The target, a DUF2249 domain-containing protein: MSHNCSHPVISEGVYPFDARGVAKRFRHAAIFGALDALHPGETMRFCNDHDPLPLLSQINGHFGASVRIEYVQRNPGEIVIDFKVLT

The starting binder, a nanobody numbered sequentially along its chain: QVQLVESGGGLVQAGGSLRLSCAASGRSISLYIIGWFRQAPGKEREFVAAIDGSRGITYYADSVKGRFTISRDNAKNTVYLQMNSLKPEDTAVYYCAAISNYSITLSESDFDYWGQGTQVTVSS

The site was a helical patch of the target, spanning Lys24 to Ile31 and Leu53 to Gln58, together with the loop carrying His50 and Pro52. The nanobody's CDR3 lay across it, while CDR1 and CDR2 met the stretch around target Pro54 and Ser57. All structures and binding effects here are model predictions, so experiments might show something different.

What I104V did, basically, was sharply reduce predicted binding. Ile104 in CDR3 had packed against target Arg27, His28, Ile31 and Leu55, with a backbone-to-backbone hydrogen bond to Leu55. Valine is only a methyl group shorter, yet no reliable complex emerged, suggesting that the starting interface had little margin.

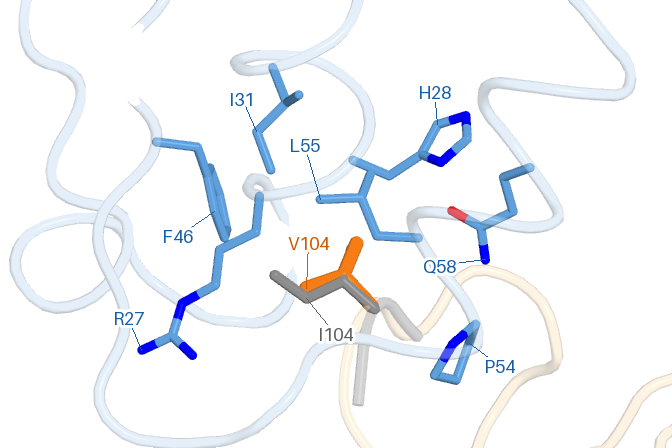
I104V near target Arg27, His28, Ile31 and Leu55, with the old side chain gray, the new one orange and target residues blue. Dashes in these pictures mark polar contacts in a single prediction; the discussion ignores those that don't recur across predictions.

Swapping in I33Y+I57M left a much weaker predicted binder. Ile33 in CDR1 had rested on target Pro54, and Ile57 in CDR2 on target Ser57. The mutant could not be placed with confidence; crowding by the tyrosine was plausible, but neither change was isolated.

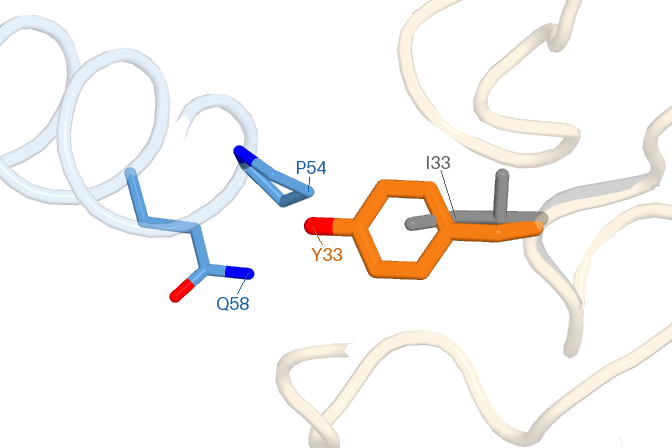
I33Y overlaid on the earlier pose, with target Pro54 and Gln58.

When introduced into the binder, I104R+L106G severely impaired modelled binding. It put a charge at a largely greasy contact and removed the CDR3 leucine side chain that covered target Pro54. Either could have explained why the binding mode became uncertain.

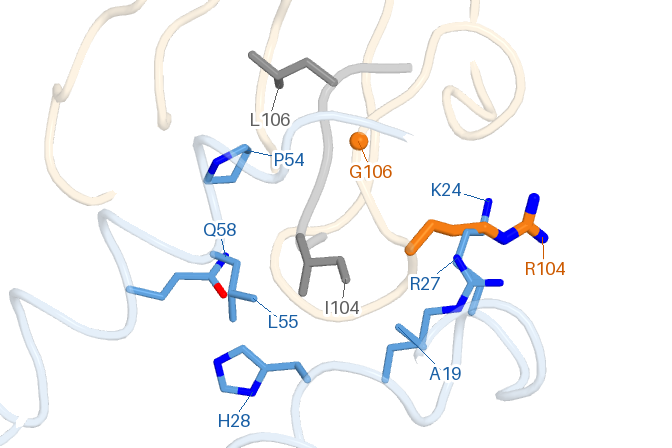
I104R+L106G overlaid on the earlier pose, with target Arg27, His28, Pro54 and Leu55.

The computed effect of N101P+I104L+T105S was a steep drop in binding. In CDR3, Asn101 had only grazed target Gln58, while Thr105 lay against target His50 and Pro52. Proline restricts the backbone, leucine moves the branch point at 104 and serine drops a methyl. Together they gave no dependable pose.

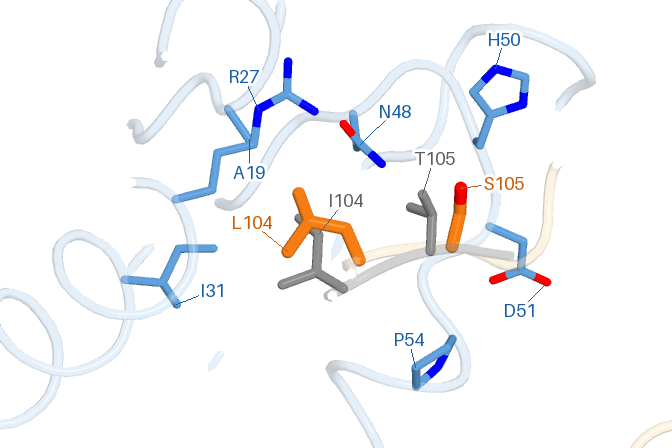
I104L+T105S with target Arg27, Ile31, His50 and Pro54.

Swapping in I33M+S103L made for a far weaker binder in the prediction, with no convincing docking. Methionine replaced a compact contact on target Pro54 with a flexible one. Ser103 in CDR3 had hydrogen-bonded to target Gln58 through its backbone, which leucine could in principle also do, so the contacts gave no clear explanation.

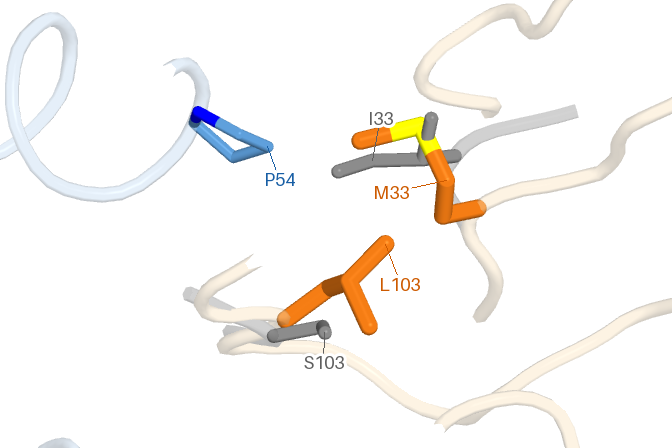
I33M+S103L with target Pro54.

On its own, S103Y badly impaired predicted binding. The complex became uncertain even though the serine's bond to target Gln58 needed no side chain. I would infer that a bulky group here either lacked room or disturbed the loop.

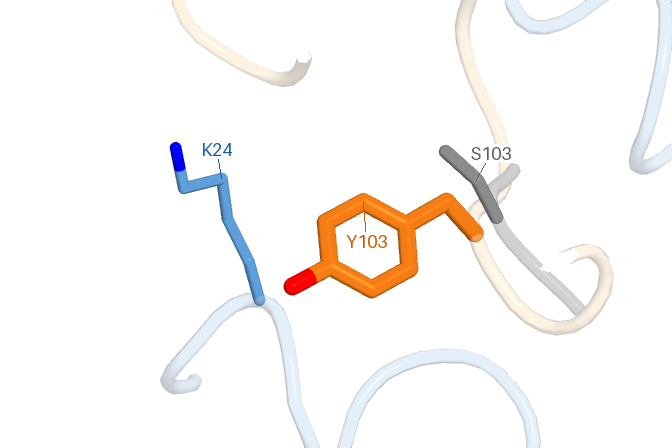
S103Y with target Lys24.

What Y102D did was boost predicted binding, and this mutant became the running best. Aspartate sat against target His28 just as the CDR3 tyrosine had. An acid may have suited the nearby basic residues, target Lys24 and Arg27, though it formed no salt bridge. In this model, binder Ile104 no longer touched His28, and Arg55 in CDR2 leaned on target Ser57.

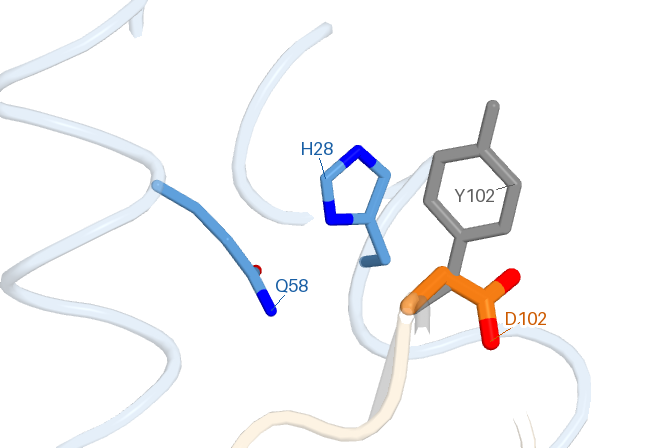
Y102D with target His28 and Gln58.

Swapping L106S into that design left a far poorer predicted binder, with no settled pose. Leu106 had packed on target Pro54, and a small polar serine presumably could not replace that hydrophobic cover.

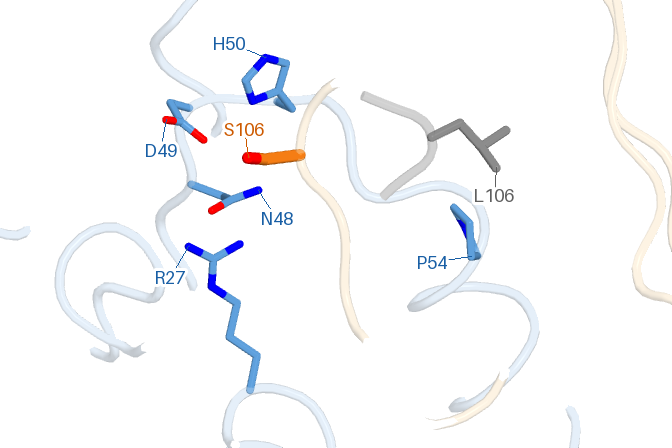
L106S overlaid on the earlier pose, with target His50 and Pro54.

When introduced into the running best, I33F+Y59W+L106W greatly weakened modelled binding. All three original residues touched target Pro54, with Tyr59 in CDR2 also contacting target Leu53 and Ser57. No trustworthy complex formed, perhaps because three enlarged side chains competed for space around one proline.

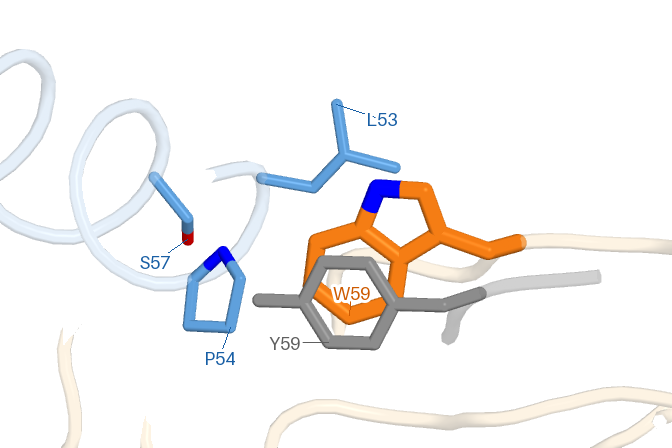
Y59W with target Leu53, Pro54 and Ser57.

What I104V+S107K did, basically, was leave predicted binding as it was, so it was not kept. Val104 retained the backbone bond to target Leu55 and touched His28 instead of Ile31. Lys107 in CDR3 stayed against target His50, trading serine's hydrogen bond there for a salt bridge to target Asp49. Valine was therefore tolerable in this setting, possibly helped by that bridge or by binder Asp102.

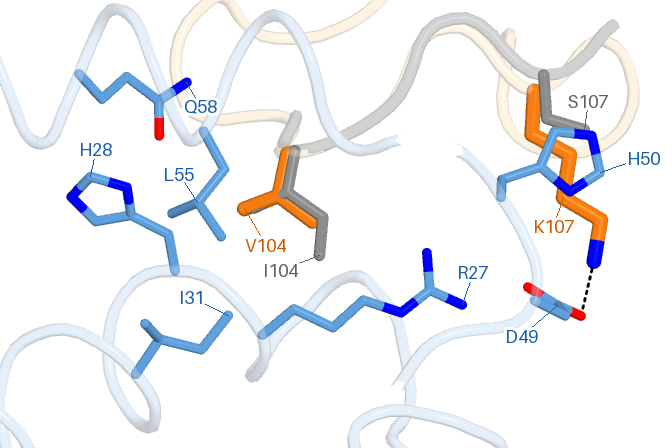
I104V+S107K with target Arg27, Ile31, Asp49, His50 and Leu55.

Swapping in R55H+I104Q left a much weaker binder by prediction. Binder His55 lost arginine's contact with target Ser57, while Gln104 kept all of isoleucine's partners. Burying a polar amide beside target Ile31 and Leu55 may have been costly, although the two changes were not separated.

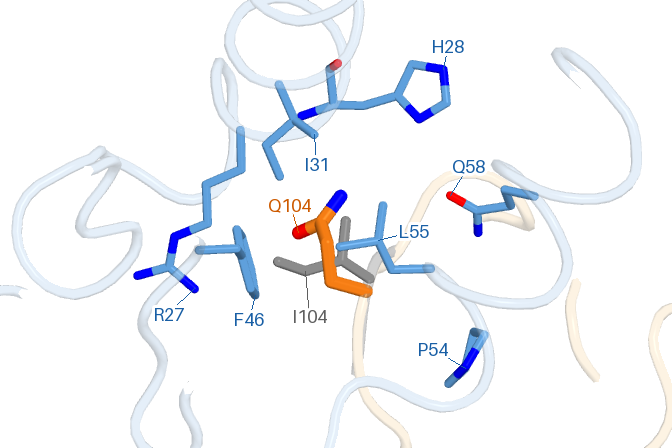
I104Q with target Arg27, Ile31, Phe46 and Leu55.

In the running best, Y59A+I104E+S107F heavily impaired computed binding. It stripped the ring from target Leu53 and Pro54, brought an acid toward target Ile31 and Leu55, and removed the hydroxyl that bonded to target His50. With the pose unresolved, I could not apportion the loss.

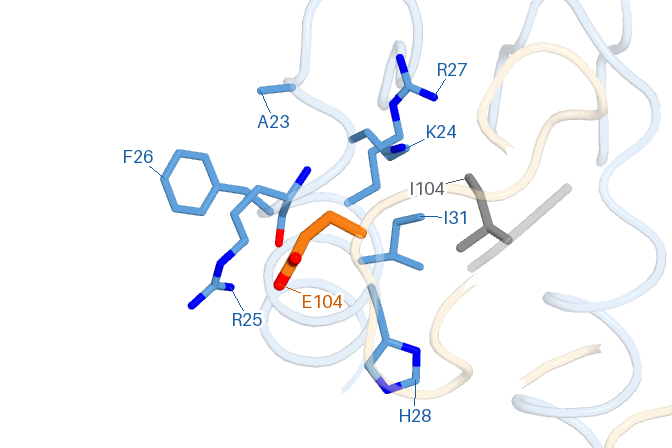
I104E overlaid on the earlier pose, with target Lys24, Arg27, His28 and Ile31.

The predicted effect of R55V+I104W was a large loss of binding, again without a credible complex. Valine shortened the side chain that had reached target Ser57, and tryptophan, though hydrophobic, may have been too big for the space between target Arg27, Ile31 and Leu55.

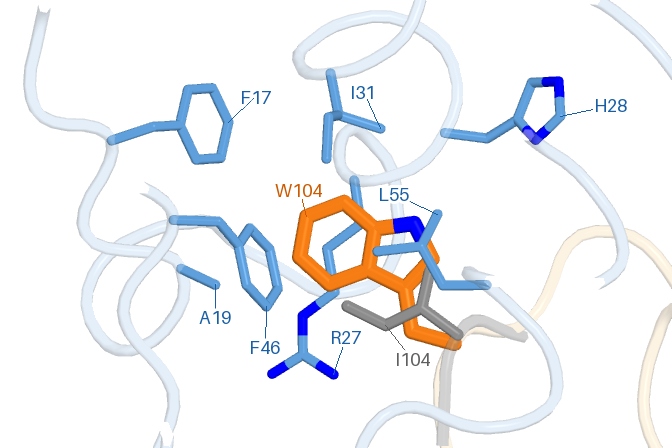
I104W with target Phe17, Arg27, Ile31, Phe46 and Leu55.

Swapping in Y59W alone gave an about equally good predicted binder, and the running best stood. Tryptophan kept the packing on target Leu53 and Pro54 but gave up tyrosine's hydrogen bond to target Ser57. That bond was apparently dispensable, or offset by the broader ring.

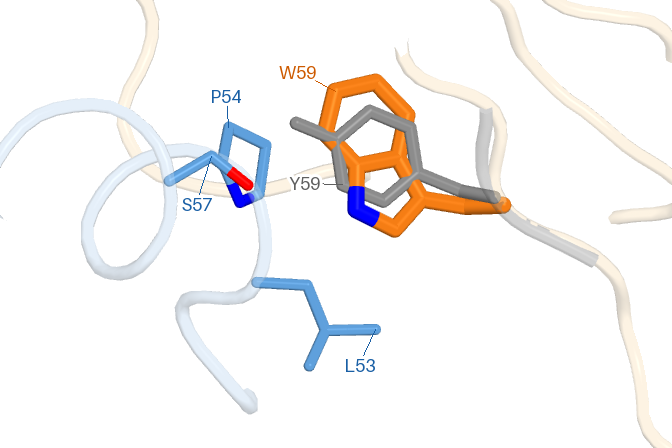
Y59W with target Leu53, Pro54 and Ser57.

When introduced by itself, I104R strongly impaired predicted binding. The mutant had no well-defined placement. A long cation was probably a poor match both for hydrophobic target Ile31 and Leu55 and for the like charge of target Arg27.

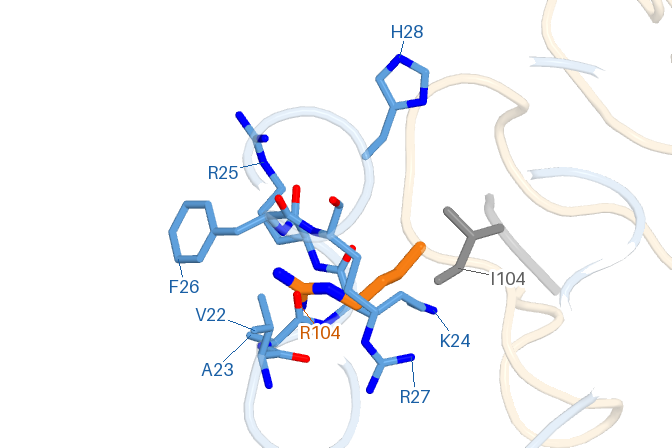
I104R overlaid on the earlier pose, with target Lys24, Arg27 and His28.

What D102S+S103L+I104L did was cut modelled binding drastically. It removed the favorable acid beside target His28, added bulk where the backbone met target Gln58, and reshaped the side chain against target Leu55. The docking was unreliable, and any of the three might have contributed.

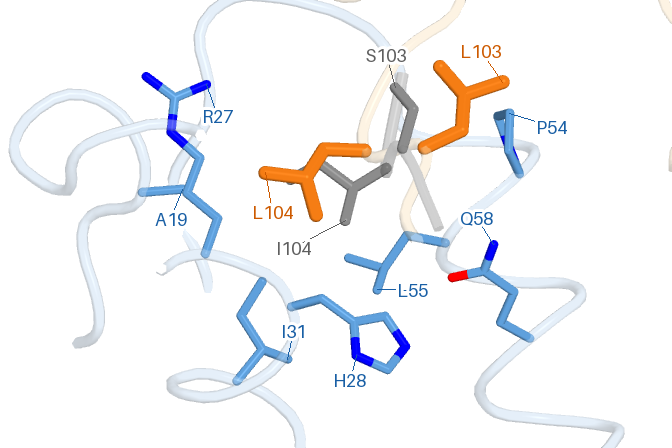
S103L+I104L with target Arg27, His28, Leu55 and Gln58.

Swapping in R55T+S103T+D110S left predicted binding about level, and it was not carried forward. Thr103 kept the backbone bond to target Gln58 and added packing on Pro54. Ser110 in CDR3 kept aspartate's backbone bond to target Lys24 but not its packing. Binder Thr55 made no lasting contact, suggesting that arginine's touch on target Ser57 was not essential.

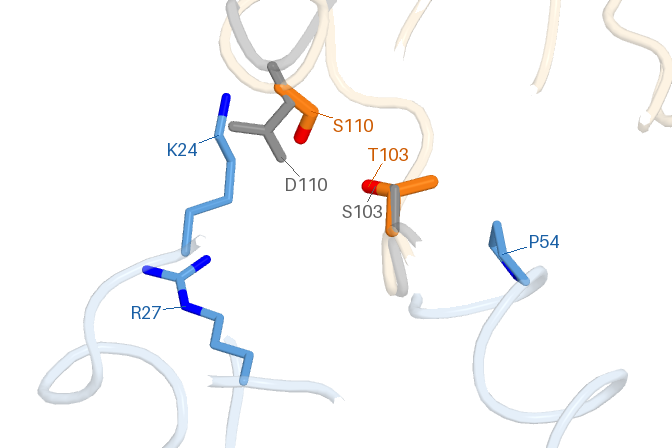
S103T+D110S with target Lys24, Arg27 and Pro54.

When introduced together, I57T+Y59W+S107A improved predicted binding and became the running best. Binder Thr57 replaced packing with a hydrogen bond to target Ser57, perhaps making up for the one Trp59 gave up. Ala107 still lay against target His50, without serine's hydrogen bond. Y59W alone had been neutral, so the gain probably involved the other changes or the combination.

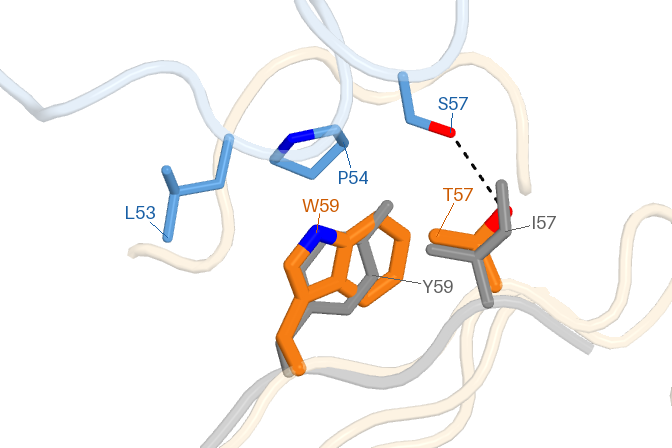
I57T+Y59W with target Leu53, Pro54 and Ser57.

What T57Y+T105Q did, basically, was boost predicted binding further, and both changes were kept. Binder Tyr57 packed on target Ser57 and hydrogen-bonded to its backbone, while Trp59 gained packing and a hydrogen bond on the same serine. Gln105 stayed on target His50 and let go of Pro52, its longer side chain reaching a hydrogen bond with Asn48 in a target strand. Either region could have supplied the gain.

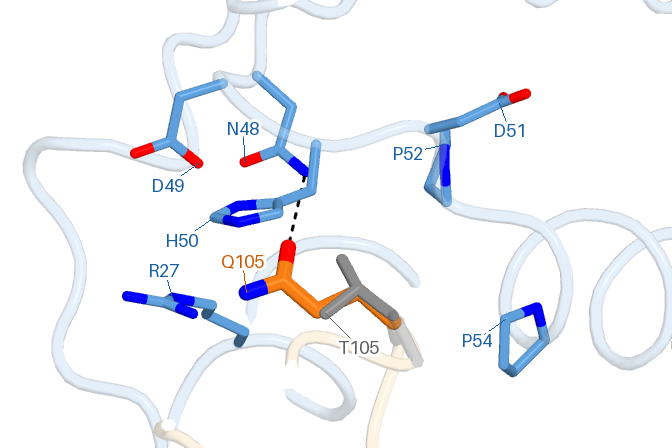
T105Q with target Asn48, His50 and Pro52.

That mutant was the best overall, with a confidently modelled interface and far stronger predicted binding than the start. It carried I57Y+Y59W+Y102D+T105Q+S107A: QVQLVESGGGLVQAGGSLRLSCAASGRSISLYIIGWFRQAPGKEREFVAAIDGSRGYTWYADSVKGRFTISRDNAKNTVYLQMNSLKPEDTAVYYCAAISNDSIQLAESDFDYWGQGTQVTVSS

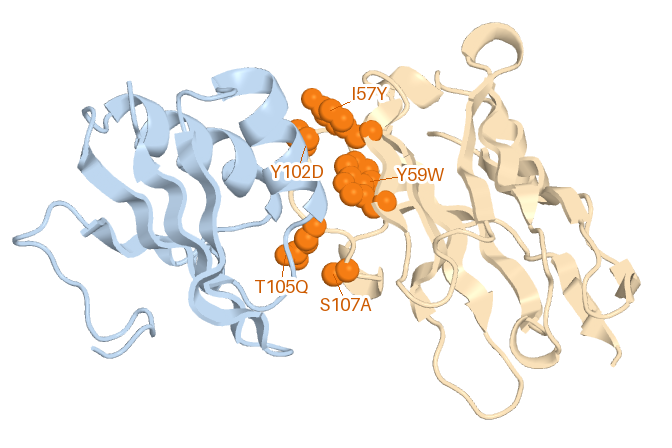
The final complex, with the target pale blue, the binder pale orange and side chains differing from the start as orange spheres.

For this target, the predictions favored a hydrophobic center with polar contacts around it. Binder position 104 did best as isoleucine, bonded by its backbone to target Leu55 and packed among Arg27, His28 and Ile31. Valine passed in only one setting, and every mutant with leucine, tryptophan or a polar or charged residue there fared badly. Target Pro54 was best covered by binder Ile33 and Leu106 plus an aromatic at 59. Serine at 106 was disfavored, as were all the combinations that altered 33. Position 103 favored a small residue, serine or threonine, with its backbone bonded to target Gln58.

At the rim, the models preferred aspartate at binder position 102 beside target His28, the only gain traced to a single change. The best design also offered Tyr57 and Trp59 to target Ser57, Gln105 to target Asn48, and Ala107 to target His50. Its Asp110 met target Lys24, which also formed a salt bridge with binder Asp112. The computed gains all came around this rim, and the main things to avoid were charge at 104, bulk at 103 and loss of the hydrophobic cover on target Pro54.